# A nanobody against a DUF732 protein, substitution by substitution

We start with a 118-residue nanobody, modelled against a DUF732 domain-containing protein from Pseudonocardiaceae.

The target: MSTTTRRLLSACVLASTLFPLVGAPAMADTVTGVYHGSGYSDWGFAIHYARAQAGQRAAADGFAYEDCVETETVIRMFEAHVTWECTRET

The starting design: EVQLVESGGGLVQPGGSLRLSCAASDYTISTLDVGWYRQAPGKGREFVAAIAVSGLANYADSVKGRFTISRDNSKNTVYLQMNSLRAEDTAVYYCAARRPGQFRSAYWGQGTQVTVSS

Folding the sequences together gives this model.
Amino acid sequence: MSTTTRRLLSACVLASTLFPLVGAPAMADTVTGVYHGSGYSDWGFAIHYARAQAGQRAAADGFAYEDCVETETVIRMFEAHVTWECTRET
Amino acid sequence: EVQLVESGGGLVQPGGSLRLSCAASDYTISTLDVGWYRQAPGKGREFVAAIAVSGLANYADSVKGRFTISRDNSKNTVYLQMNSLRAEDTAVYYCAARRPGQFRSAYWGQGTQVTVSS
Repeated sequence: MSTTTRRLLSACVLASTLFPLVGAPAMADTVTGVYHGSGYSDWGFAIHYARAQAGQRAAADGFAYEDCVETETVIRMFEAHVTWECTRET
Repeated sequence: EVQLVESGGGLVQPGGSLRLSCAASDYTISTLDVGWYRQAPGKGREFVAAIAVSGLANYADSVKGRFTISRDNSKNTVYLQMNSLRAEDTAVYYCAARRPGQFRSAYWGQGTQVTVSS
């Protein structure tokens, strides 16, 4: 379980059906980040705050909400923890 | 120090309504989560409702559908609208405020009495 806040994934290459066009489809680099969020509340707001924290951290690195997937969710009595994995093309 | 003052308590018949207010002096309550608790004689303090800075609200099961928590930031006040009151709602009602994500360092009011009696 690596908590890496940033890593580069290999670009996905799309080959078009018109191969004689400009050379190979653009090779897009991907930027990835892993963001943790925690929240504490005895009033039922822990998961809300955990997700808000993960989202703020991801946004600080230029990820939109739609770039991210919640890959881990832990909810206890008064606390919650989430992990988001975010990916976008440069 | 943040001072919270509850108001709006009183004597009301079953089925009646009251609106409680929790106001802060010398502090901006809109930056805080605010909650209501109640305590009947001889019983422990019981969670009633809370509202986050974002406006997200949560309620104890015993009051869902009858009570509504809201905030009016222009008046630096949080309200608890209590409808369809029952005898078991009789208690001293307290508001508490705290920074989002904290629950040990709460500011408390002195309480306001709500009595539901025929």

Numbering is sequential along each chain, without an antibody scheme. Every structure and binding outcome here is computed, and none is measured.

The binder's D33, Y37, F47, A50, A96 and R98 gather around W43, a tryptophan in a target loop. CDR2 lies against F45 and H48 on the target's adjoining helix, while CDR3 reaches target Y40, D42 and Y49. From here on, substitutions and unlabelled residues belong to the binder.

## 1. G35Y, L56T, R98V, G101A

G35 grazes target W43, and G101 target Y40 and Y49. L56 rests on target F45 and H48, and R98 pairs with target D42. This mutant is predicted to be a much weaker binder than the start. No reliable pose emerges. Valine cannot form R98's salt bridge, which may contribute.

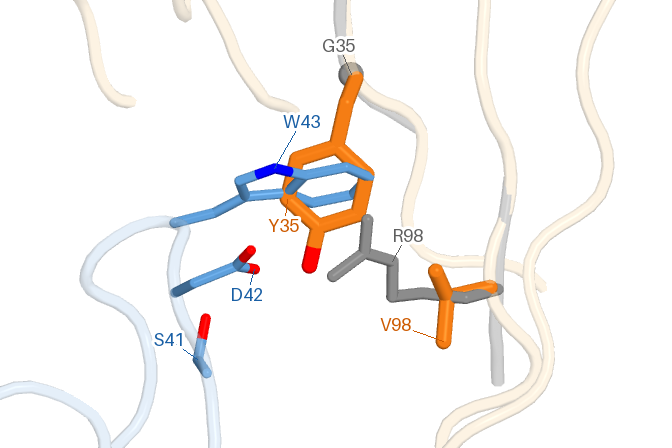
G35Y and R98V overlaid on the earlier pose near target S41, D42 and W43, with old side chains gray, new ones orange and target residues blue. Each close-up shows one of several predicted models, with close polar atoms joined by dashes; some don't hold up in repeat predictions, and the text doesn't count them.

## 2. F103I

In CDR3, F103 lies against target Y40 and D42. Relative to the start, F103I strengthens the predicted association. Isoleucine keeps those contacts and adds target S41, so a branched side chain may fit this stretch better than a flat ring. We carry it forward.

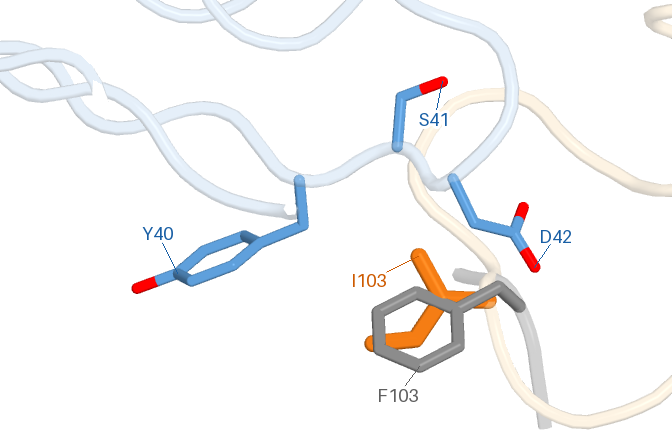
F103I beside target Y40, S41 and D42.

## 3. D33F, A57I, A96V, R98M

D33, A96 and R98 flank target W43, with D33 hydrogen-bonding to target Y49 and R98 pairing with target D42. A57 brushes target F45. Should the binder carry these substitutions, its predicted affinity falls sharply. The pose becomes uncertain, possibly because greasy side chains replace those polar partners.

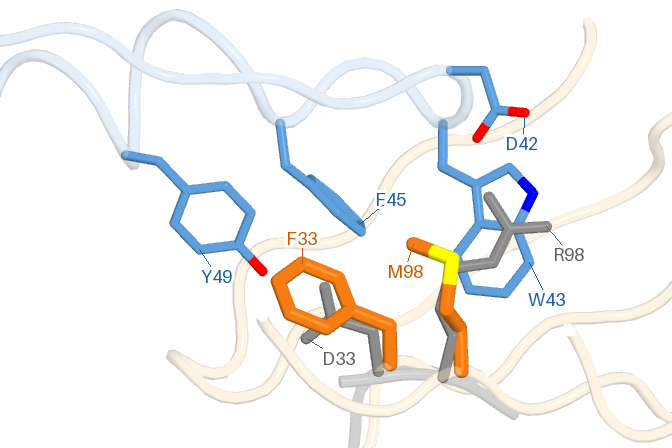
D33F and R98M overlaid on the earlier pose near target D42, W43, F45 and Y49.

## 4. D33E, I51K, L56I, I103V

D33 bonds to target Y49, I51 skims target F45, L56 covers target F45 and H48, and I103 spans target Y40 to D42. The expected effect on affinity is detrimental. Glutamate keeps the hydrogen bond and touches more of the target, but the shorter valine loses target S41, one possible cost.

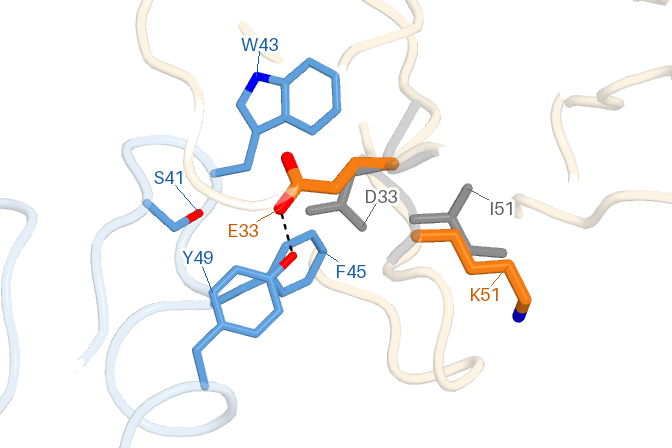
D33E and I51K near target S41, W43, F45 and Y49.

## 5. A57T, R98K

A57 is just within reach of target F45, while R98 leans on target W43 and pairs with target D42. Our calculations indicate that this mutant favors complex formation. Lysine preserves the salt bridge, and threonine stays peripheral. I103 gains target F78, and R104 makes a backbone hydrogen bond to target D42, suggesting that CDR3 settles differently. We keep both substitutions, unable to credit either alone.

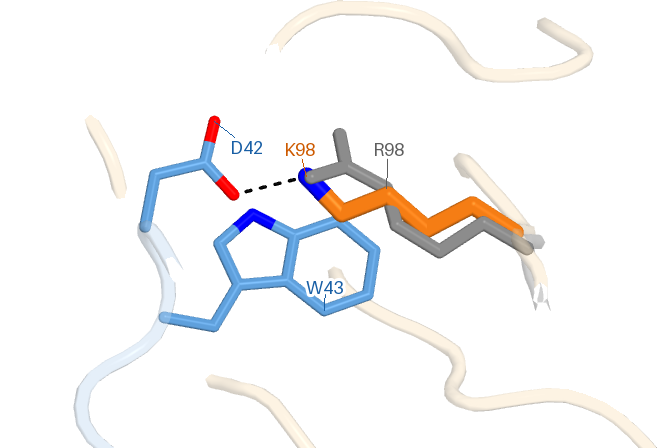
R98K beside target D42 and W43.

## 6. S54F

In CDR2, S54 initially hydrogen-bonded to target H48 but now has no lasting contact. As a variant of the best design so far, S54F is a weaker predicted binder. The ring does reach target Y49, so the contacts leave this loss unexplained.

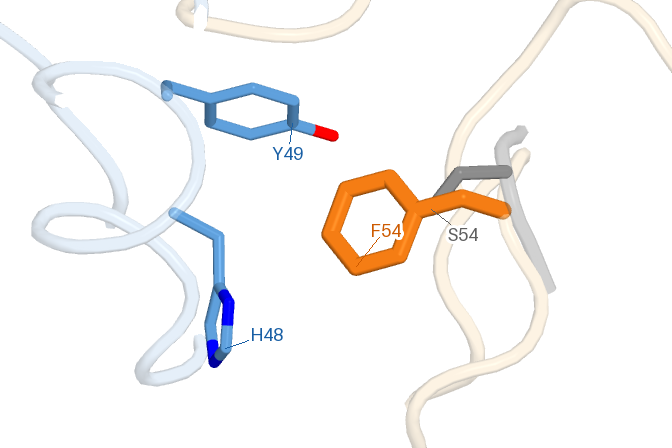
S54F near target H48 and Y49.

## 7. A52D, Q102N

A52 sits on target F45, and Q102 grazes target D42. Relative to the best design so far, this pair weakens the modelled association. Aspartate gains a hydrogen bond to target Y49, but N102 loses touch, P100 leaves target Y49, and R104's bond disappears. The CDR3 losses may outweigh the gain.

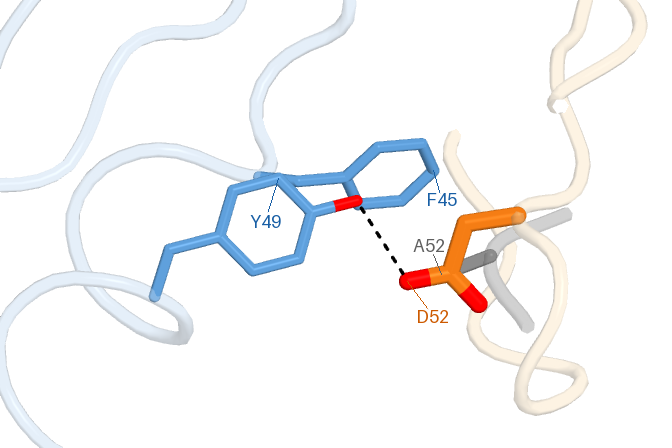
A52D beside target F45 and Y49.

## 8. D33Y, A50R, L56Y, P100S

D33 and P100 meet target Y49, A50 sits against target W43 and F45, and L56 against target F45 and H48. With these substitutions, expected affinity drops steeply. No convincing pose is found. Crowding near the tryptophan by arginine and tyrosine is a plausible cause.

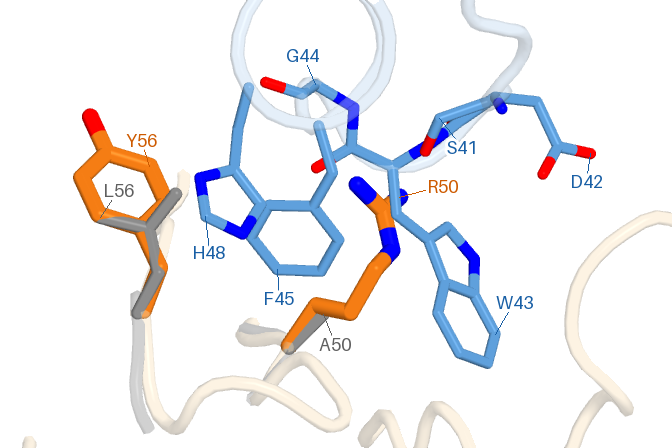
L56Y and A50R overlaid on the earlier pose near target residues S41 to F45 and H48.

## 9. L56V, P100E, G101R, I103R

L56 touches target F45 and H48, P100 rests on target Y49, G101 skims target Y40 and Y49, and I103 contacts target Y40, D42 and F78. The computed effect on affinity is unfavorable. R101 bonds to target Y49's backbone, but R103 retains only target Y40, and R104's bond goes. Charge may suit position 103's partly aromatic surroundings poorly.

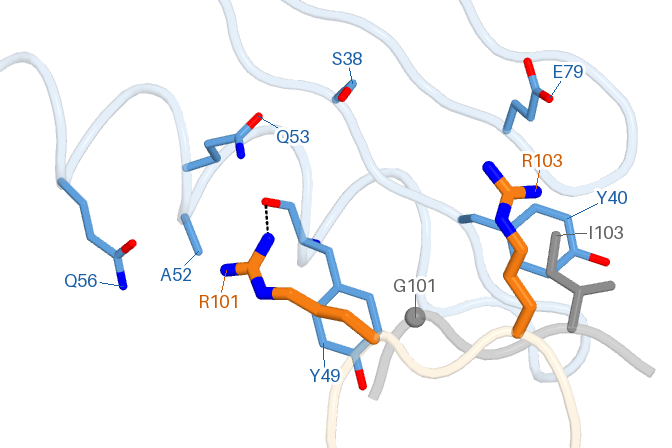
I103R and G101R near target residues including Y40, Y49 and E79.

## 10. A50L

A50's methyl group lies against target W43 and F45. The calculations indicate that A50L strongly disfavors complex formation, leaving no dependable pose. This substitution stands alone, and I infer that leucine fits badly beside these rings.

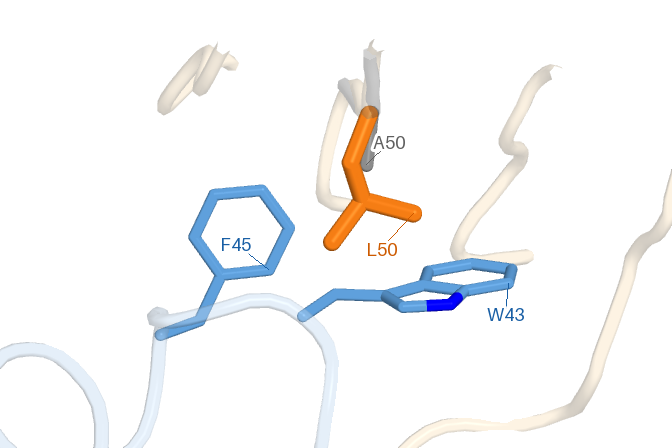
A50L overlaid on the earlier pose beside target W43 and F45.

## 11. A52D, S54F, L56F, G101N

A52 and L56 touch target F45, with L56 also on target H48. S54 has no stable partner, and G101 brushes target Y40 and Y49. This mutant is a stronger predicted binder than the best design so far.

F54 now lies along the target's helix at H48, Y49 and A52, and F56 keeps leucine's partners. D33, D52, V53 and N101 all gain packing on target Y49. N101 and Q102 hydrogen-bond to target Y40's backbone, though R104's bond is lost. A52D and S54F each appeared in losing mutants, so their value probably depends on their neighbours. All four substitutions go forward.

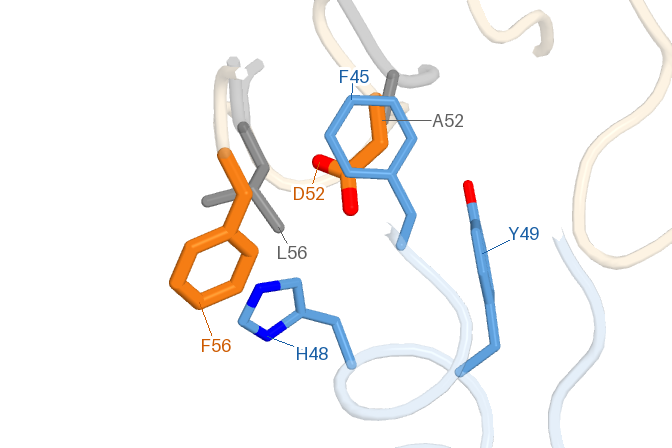
A52D and L56F beside target F45, H48 and Y49.

## 12. D33F, K98R, N101K, I103Y

D33 bonds to target Y49, K98 to target D42, and N101 to target Y40, while I103 extends to target F78. Relative to the best design so far, this set greatly weakens the predicted association. The pose is unresolved. Arginine served at 98 earlier, so I would sooner suspect the others, including phenylalanine's inability to replace D33's hydrogen bond.

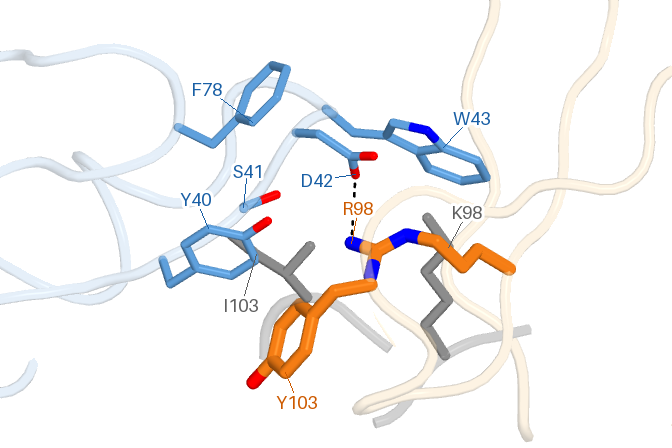
I103Y and K98R near target Y40, S41, D42, W43 and F78.

## 13. Q102N, S105P

Q102 shares a backbone hydrogen bond with target Y40, and S105 has no persistent contact. Should the binder carry this pair, its modelled affinity falls. P105 reaches target W43, N101 touches target G39, and I103 bonds to target D42's backbone. However, the bond at 102 and K98's salt bridge vanish, perhaps because CDR3 is reshaped.

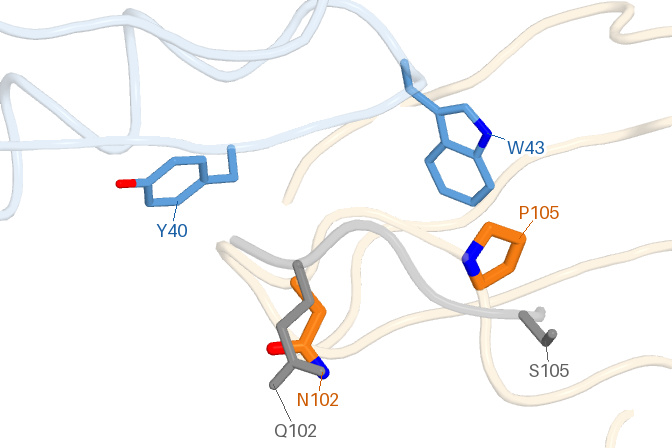
Q102N and S105P near target Y40 and W43.

## 14. N58L

In CDR2, N58 touches target F45 and hydrogen-bonds to target W43's backbone. The predicted effect of N58L on affinity is detrimental. Leucine is similar in size and keeps the packing, so the missing hydrogen bond is the likely cost.

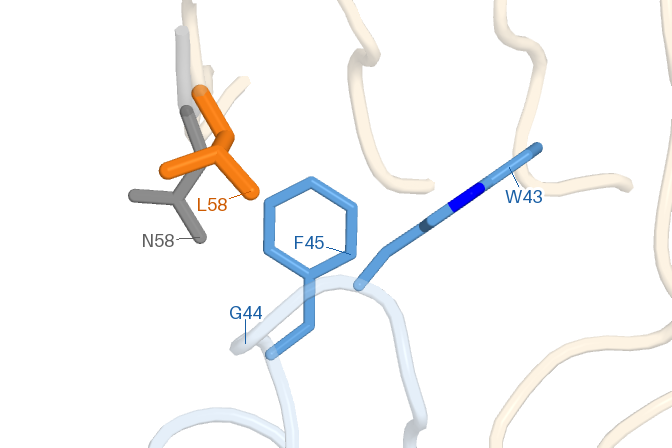
N58L beside target W43, G44 and F45.

## 15. L32N

L32, in CDR1, makes no regular contact with the target. Our calculations find L32N roughly neutral toward complex formation. Asparagine stays clear too, which probably explains the indifference. We retain leucine.

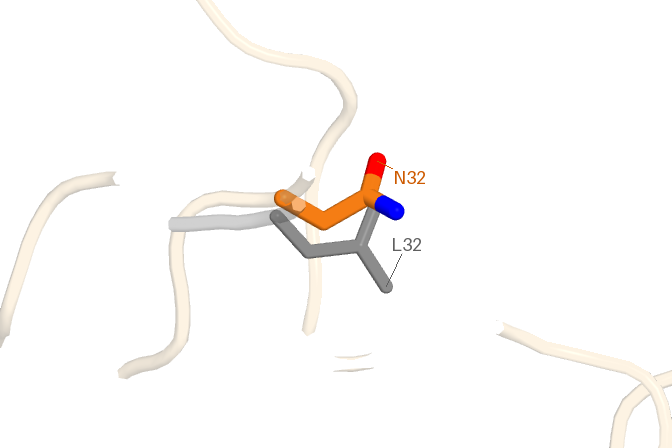
L32N, with no target residue near enough to draw.

## 16. G35D, D52N, T57P, I103F

G35 grazes target W43, T57 grazes target F45, D52 meets target F45 and Y49, and I103 spans target Y40 to D42 and F78. This mutant is predicted to bind far more weakly than the best design so far. No trustworthy pose remains. Aspartate could crowd the tryptophan, or proline could distort CDR2.

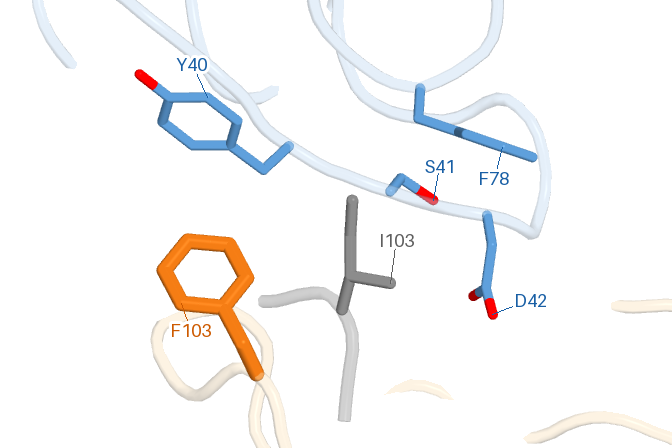
I103F overlaid on the earlier pose near target Y40, S41, D42 and F78.

## 17. A50Y, F56Y, Q102N, I103K

A50 touches target W43 and F45, and F56 target F45 and H48. Q102 bonds to target Y40, and I103 stretches from there to target F78. Relative to the best design so far, these substitutions weaken the computed association.

Y50 hydrogen-bonds to target W43, so a large residue can be accommodated here, but apparently at a price: Y37 and F47 lose their packing on that ring. D33's packing on target Y49 and the bond at 102 also go, and K103 keeps only target Y40.

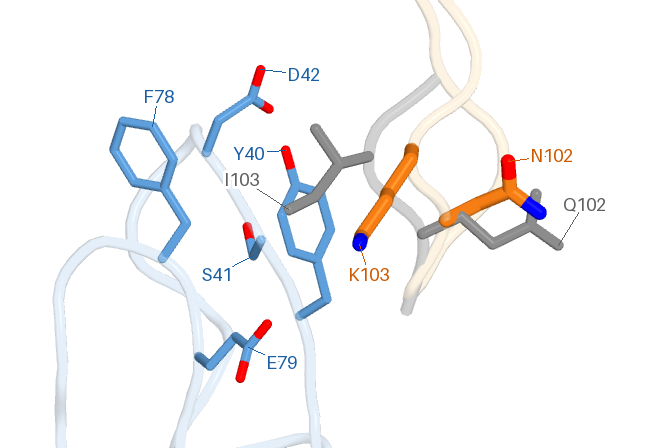
I103K and Q102N near target Y40, S41, D42, F78 and E79.

## 18. R99P

R99, in CDR3, has no sustained target contact. With R99P, expected affinity holds about steady. Proline also stays off the target, and the loop seems to tolerate its rigidity. We retain arginine.

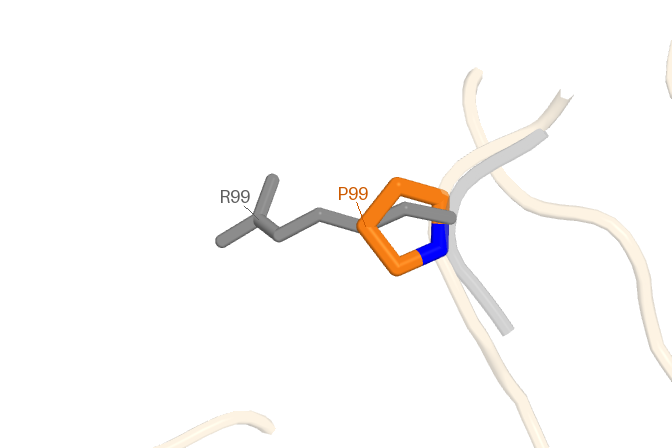
R99P, with no target residue near enough to draw.

## What this target wants

The best design overall is mutant 11, carrying A52D, S54F, L56F, A57T, R98K, G101N and F103I. It is predicted to bind far better than the start, with moderate confidence in its interface.

Its sequence: EVQLVESGGGLVQPGGSLRLSCAASDYTISTLDVGWYRQAPGKGREFVAAIDVFGFTNYADSVKGRFTISRDNSKNTVYLQMNSLRAEDTAVYYCAAKRPNQIRSAYWGQGTQVTVSS

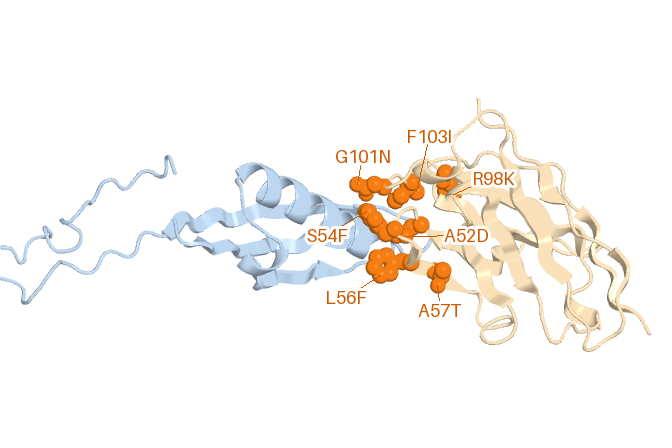
The final complex, with the target pale blue, the binder pale orange and side chains that differ from the start as orange spheres.

The predictions favor enclosing target W43 with aromatic Y37 and F47, small A50 and A96, and K98, whose positive charge also meets target D42. They favor polar partners nearby: D33 for target Y49, and N58 for target W43's backbone.

Along the target's helix, they favor F54 and F56 in combination with D52 and N101, although F54 alone loses ground. Beside target Y40 and F78, they favor branched, hydrophobic I103, with N101 and Q102 bonding to Y40's backbone.

They argue against enlarging A50 or making N58 nonpolar. Replacing G35 or D33, shortening Q102 and putting charge at 103 also look unfavorable, though these appear only alongside other substitutions.